Q: What chemical problem does this site on the Acinetobacter non-canonical purine NTP pyrophosphatase pose?

A: It mixes greasy side chains with charged ones and exposed backbone, spread over loops and helices. A binder has to cover the nonpolar surface without leaving buried polar groups short of partners. All structures and outcomes here are computed rather than measured, with each effect drawn from a comparison of predicted interfaces.

Q: The target sequence is: MKIIVTTGNPHKLRELDYYMRGTGVTFESRKTKIEELQTFDENELLKDKLEKAFARFKEPVLVEHASLYLEIMNGFPGGLTEVFWETLQADKFCDLFKNTKILAKTSIGFCDGKKIYSFEGVSEGTVSVEPRGDRDFQWDCVFIPTGYDKTYAELGDEKLEISMRKNAFDEFRSFIIGSL

The starting design, a 73-residue minibinder with three helices, is: MAAAALSRRKRRELRQILRQIRSYPSDSPGFKAAFKKFFEFLEDMKDYLKDQNPEDYEYIKELLRRLRRWRRR

What happens with asparagine in place of the binder's Leu63?

A: Predicted affinity decreases sharply. Leu63, in the third helix, rests against the target's Met73 and Phe76. The variant cannot be placed reliably, so its contacts are unknown, but a small polar amide probably suits that greasy pair badly. The starting design remains the parent sequence, the one each new variant is built on and compared with.

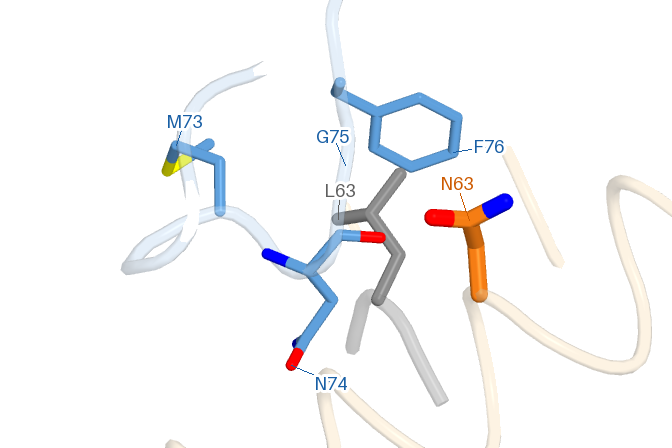
Asparagine in place of Leu63 near target Met73 and Phe76, with the old side chain gray, the new one orange and target residues blue. In every panel, a dashed line is a polar contact in that particular model; the text goes by what most predictions agree on, which may be fewer bonds.

Q: And lysine in place of Met1?

A: Predicted affinity is essentially unchanged. At the binder's tip, methionine only grazes the target's Asp41 and Glu44. Lysine forms no lasting contact despite those nearby acids, and is not kept.

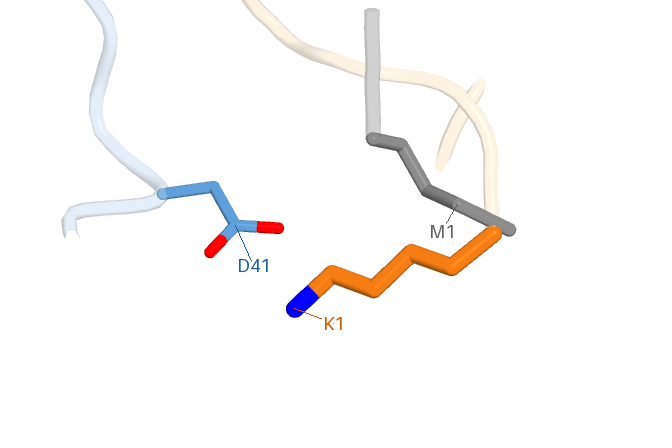
Lysine in place of Met1 near target Asp41, with the old binder laid onto the new pose.

Q: What about lysine in place of Leu63?

A: This is a far poorer predicted binder, again without a dependable pose. Lysine has a long hydrocarbon stem, but its charged tip would presumably be costly to bury where leucine meets the target's Met73 and Phe76.

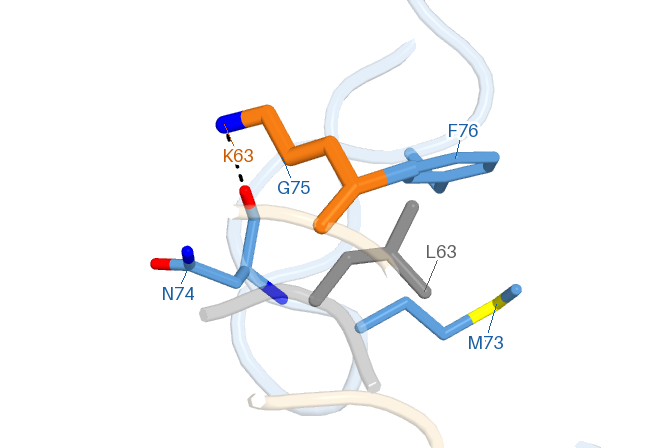
Lysine in place of Leu63 near target Met73 and Phe76.

Q: Valine in place of Arg11, together with tyrosine in place of Trp70?

A: Predicted affinity increases, and this becomes the parent sequence. In the first helix, Val11 gives up arginine's salt bridge to the target's Glu35 but still touches Gln38. In the third, Tyr70 keeps tryptophan's contact with the target's Ile72, trades packing on Leu96 and Phe97 for Thr100, and hydrogen-bonds to the Leu96 backbone. Binder Leu6 also gains the target's Phe40 as binder Leu49 loses it. The new hydrogen bond may help, but neither substitution can be credited alone.

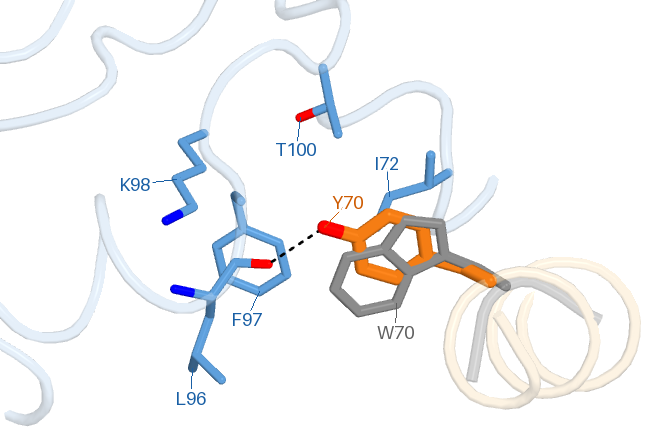
Tyrosine in place of Trp70 near target Ile72, Leu96, Phe97 and Thr100.

Q: Tyrosine in place of Leu18, with glutamine in place of Pro25?

A: The result is a much poorer predicted binder. Leu18, in the first helix, nestles against the target's Phe84, Thr87 and Leu88. Tyrosine loses Leu88 and reaches Phe76 and Val83, while loop residue 25 only brushes the target's Lys92 either way. Binder Leu6, Arg15 and Ser26 lose their links to target Phe40, Thr87 and Lys92, respectively. The larger ring may disturb the fit, or the loop may miss its rigid proline.

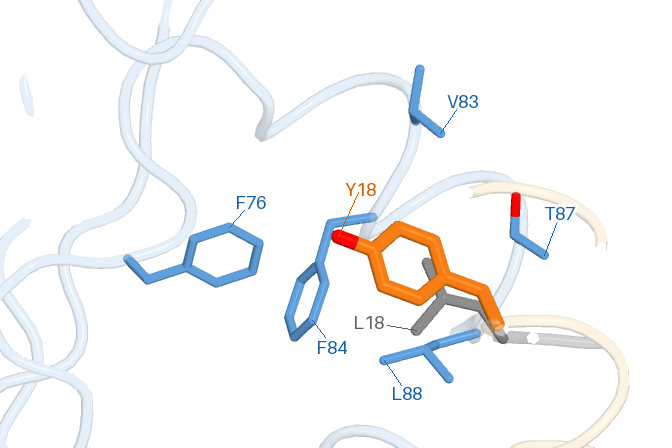
Tyrosine in place of Leu18 near target Phe76, Val83, Phe84, Thr87 and Leu88.

Q: How does valine in place of Ala5 fare?

A: Predicted affinity stays about level. Both residues, in the binder's opening loop, lie against the target's Leu37. The extra bulk finds no new partner, and alanine stays.

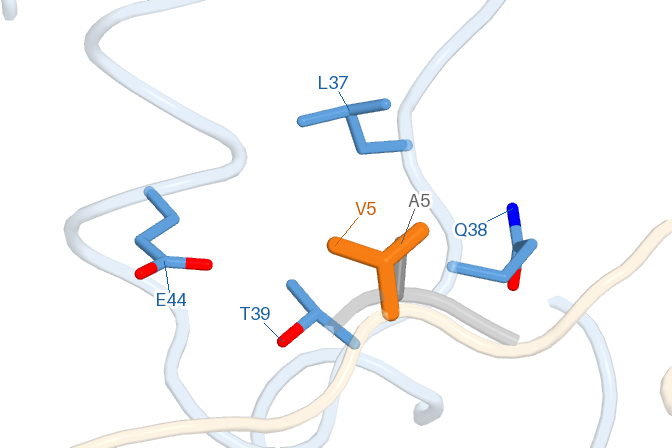
Valine in place of Ala5 near target Leu37, Gln38, Thr39 and Glu44.

Q: And leucine in place of Arg22?

A: There is a large decrease in predicted affinity. From the end of the first helix, arginine hydrogen-bonds to the target's Thr87 backbone and lies along Thr87, Leu88, Gln89 and Lys92. Leucine hardly reaches them, and binder Ser26 loses its hydrogen bond to Lys92. The position seems to need arginine's length and polar tip.

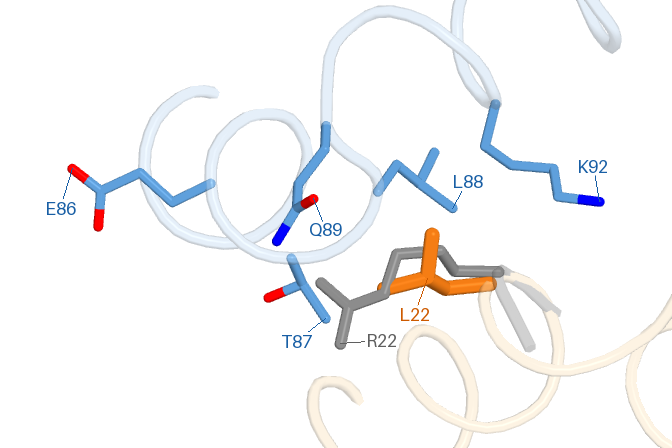
Leucine in place of Arg22 near target Thr87, Leu88, Gln89 and Lys92.

Q: What does isoleucine in place of Asp56 do?

A: It makes a better predicted binder, which takes over as the parent sequence. Aspartate, in the third helix, has no persistent target contact, whereas isoleucine packs against the target's Phe40. Binder Leu42 also meets that ring, and binder Ala4 forms a backbone-to-backbone hydrogen bond with Phe40. Exchanging a charge for hydrocarbon probably completes a nonpolar pocket around the ring.

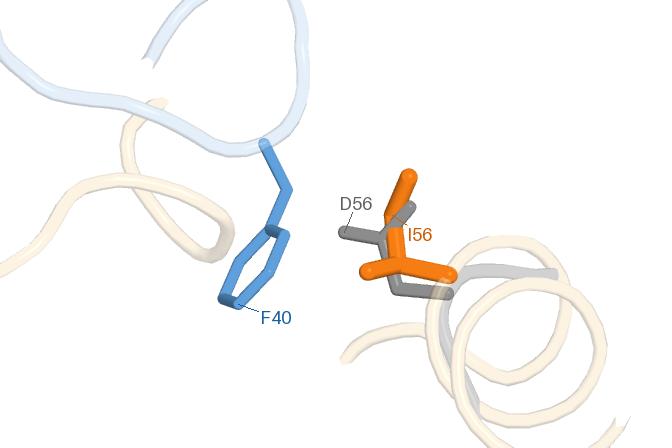
Isoleucine in place of Asp56 beside target Phe40.

Q: Lysine in place of Arg15, plus histidine in place of Phe31?

A: Predicted affinity hardly moves, so neither is adopted. In the first helix, Lys15 keeps the target's Val83 but loses Thr87. In the second, His31 merely skims the target's Lys92 and Leu96, where phenylalanine packed against Leu96. Binder Phe35 picks up Leu96 and binder Ala4 settles against target Phe40, which may compensate.

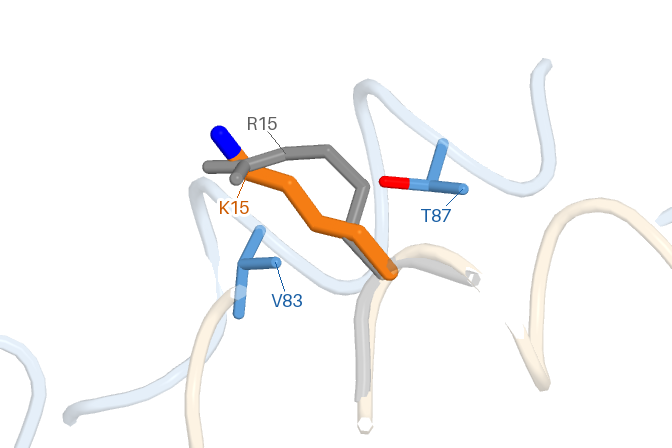
Lysine in place of Arg15 near target Val83 and Thr87.

Q: Glutamine in place of Val11, combined with asparagine in place of Leu63?

A: Predicted affinity decreases steeply. Gln11 touches the target's Gln38 just as valine does, but Asn63 leaves Met73 and Phe76 for Asn74. Binder Leu67 loses a backbone hydrogen bond to target Ile72, among other losses and a few gains. Asn63 is the likelier cause, given its earlier effect alone.

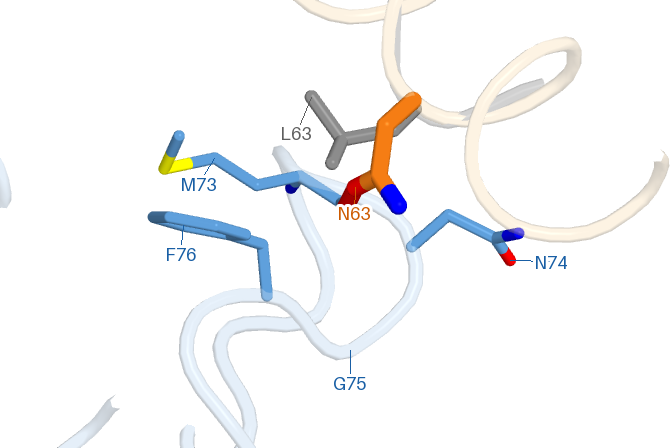
Asparagine in place of Leu63 near target Met73, Asn74, Gly75 and Phe76.

Q: What about threonine in place of Ser26?

A: It is a comparable predicted binder. In the loop after the first helix, either hydroxyl residue hydrogen-bonds to the target's Lys92 and Asp95. The added methyl appears to contribute little, and serine stays.

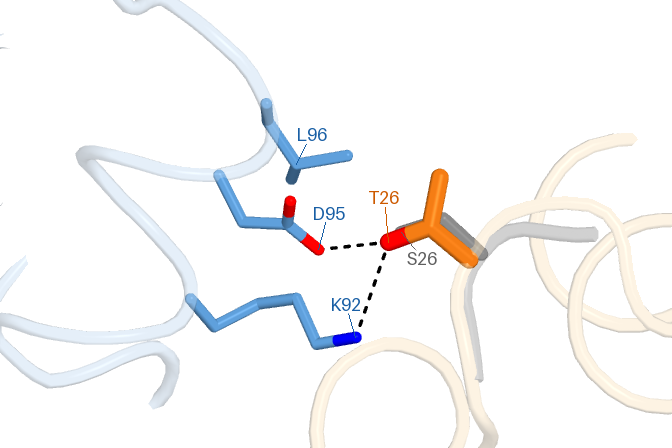
Threonine in place of Ser26 near target Lys92, Asp95 and Leu96.

Q: Serine in place of Arg8, along with phenylalanine in place of Leu67?

A: Predicted affinity is much the same, and so the parent sequence stands. Ser8, in the first helix, drops arginine's salt bridge to the target's Glu35. Phe67, in the third, keeps leucine's backbone bond to target Ile72 and its contact with Met73, and adds packing on Ile72 and Phe97. Binder Phe35 gains target Leu96, while binder Arg66 loses Ile72. The effects may cancel, or each may be small.

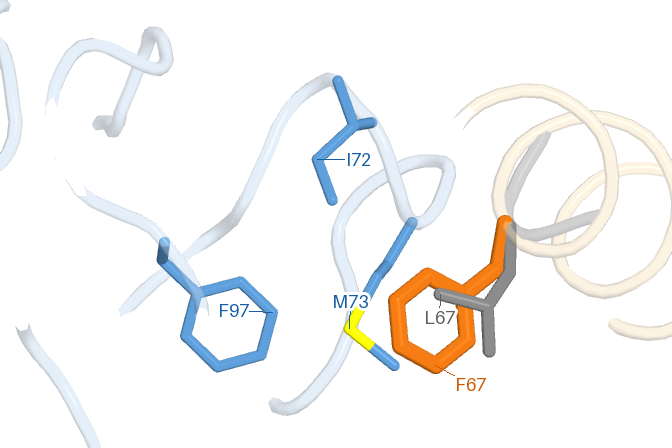
Phenylalanine in place of Leu67 near target Ile72, Met73 and Phe97.

Q: And asparagine in place of Leu63, alone on the current parent sequence?

A: That gives a far poorer predicted binder. Asparagine touches the target's Met73 and hydrogen-bonds to its backbone, but loses Phe76, and binder Tyr59 loses its backbone hydrogen bond to target Asn74. A new polar bond apparently cannot repay the loss of leucine's nonpolar fit.

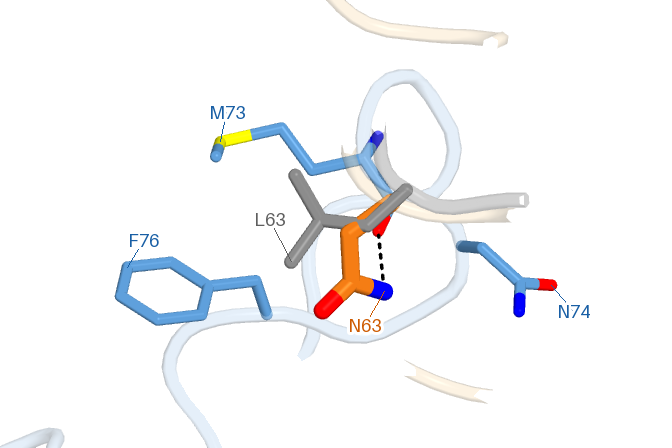
Asparagine in place of Leu63 near target Met73, Asn74 and Phe76.

Q: How about phenylalanine in place of Leu14?

A: Predicted affinity shows no real change. Leucine, in the first helix, scarcely meets the target's Val83, while phenylalanine packs against Phe76, Leu80 and Val83. Binder Leu18 gains Val83 as binder Arg15 loses it. The contacts do not explain why the broader packing brings no benefit, and leucine is retained.

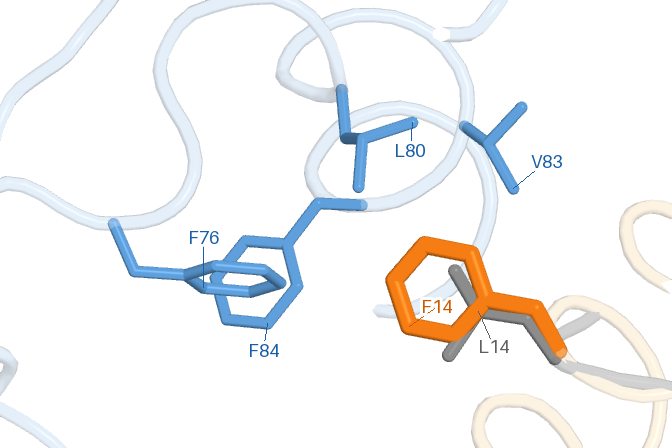
Phenylalanine in place of Leu14 near target Phe76, Leu80, Val83 and Phe84.

Q: Lysine in place of Arg66?

A: The two are similar predicted binders, so arginine stays. From the third helix, both hydrogen-bond to the target's Glu71 backbone and lie against Ile72 and Asn74. Lysine adds a salt bridge to Glu71, perhaps worth little because water competes for surface charges.

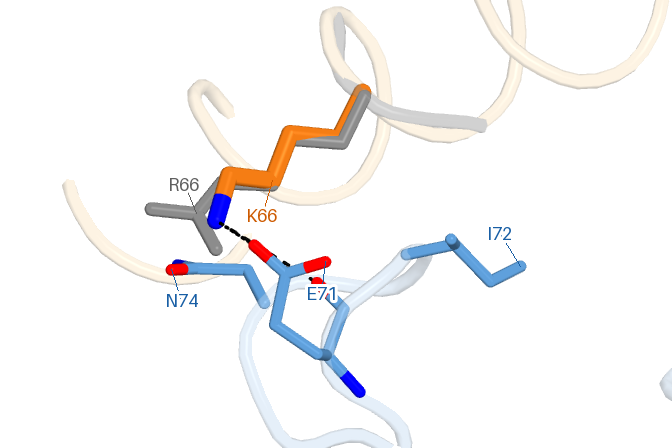
Lysine in place of Arg66 near target Glu71, Ile72 and Asn74.

Q: Asparagine in place of Ser26?

A: Predicted affinity holds steady, and the substitution is set aside. Asparagine keeps the hydrogen bond to the target's Lys92 but not the one to Asp95, suggesting that the latter is dispensable.

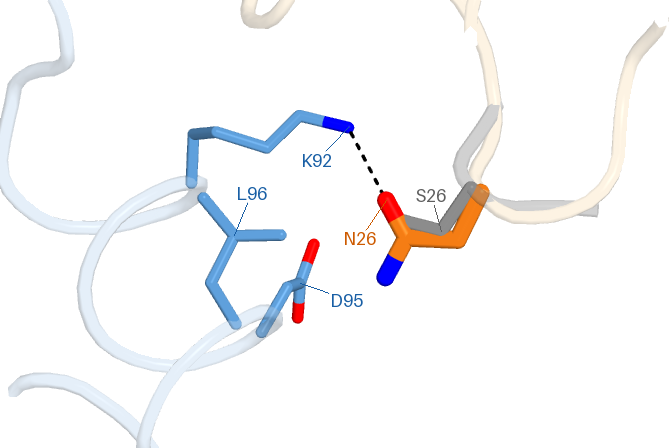
Asparagine in place of Ser26 near target Lys92, Asp95 and Leu96.

Q: What follows from histidine in place of Ala3?

A: Predicted affinity is about the same. Either residue in this opening loop only grazes the target's Glu44. Binder Ala4 gains packing against target Phe40 to no evident advantage, and Ala3 remains.

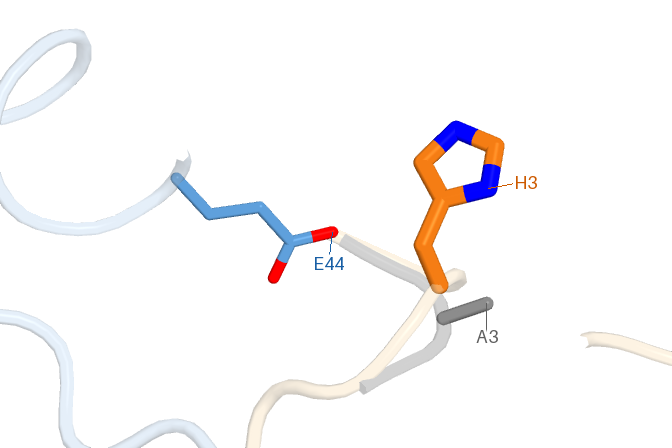
Histidine in place of Ala3 near target Glu44.

Q: And isoleucine in place of Arg22?

A: Predicted affinity decreases. Isoleucine still meets the target's Leu88 and Lys92, but loses Gln89 and the hydrogen bond to the Thr87 backbone. Binder Ile21 also slips off Leu88, while binder Ala4 and Leu14 gain contacts elsewhere. As with leucine, a shorter hydrocarbon seems unable to do arginine's job.

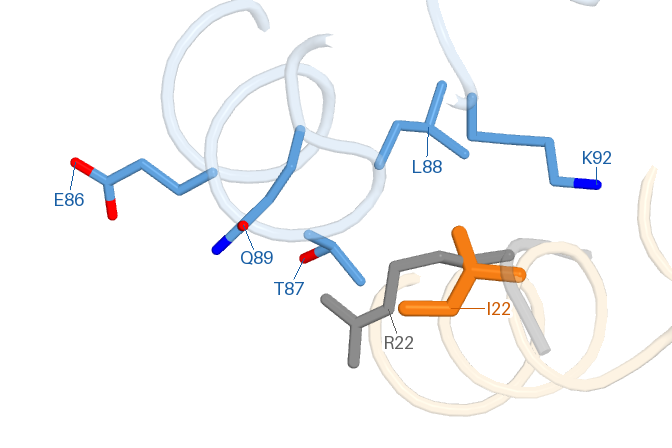
Isoleucine in place of Arg22 near target Thr87, Leu88, Gln89 and Lys92.

Q: Which design comes out best overall?

A: The one carrying Val11, Ile56 and Tyr70. It is a better predicted binder than the starting design, and its interface is modelled with confidence.

Its sequence is: MAAAALSRRKVRELRQILRQIRSYPSDSPGFKAAFKKFFEFLEDMKDYLKDQNPEIYEYIKELLRRLRRYRRR

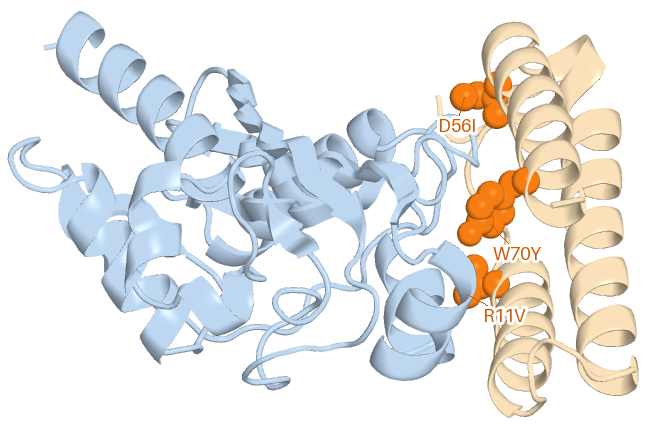
The final complex, with the target pale blue, the binder pale orange and side chains that differ from the start as orange spheres.

Q: What does this target want from a binder?

A: The predictions favor nonpolar side chains at two patches: binder Leu63 against the target's Met73 and Phe76, and binder Ile56 joining Leu42, Met45, Leu49, Tyr59 and Ile60 around the target's Phe40. They also favor a long hydrogen-bond donor at binder position 22, where arginine reaches the target's Thr87 backbone. Tyr70 and Val11 are supported only as a pair, and keeping Leu18 and Pro25 is prudent because changing both is costly.

The binder's tip is tolerant, position 26 accepts several small polar residues, and position 66 takes arginine or lysine. Extra bulk or an added salt bridge does not by itself increase predicted affinity. The substitutions to avoid are polar or charged residues at binder position 63 and branched hydrocarbons at position 22.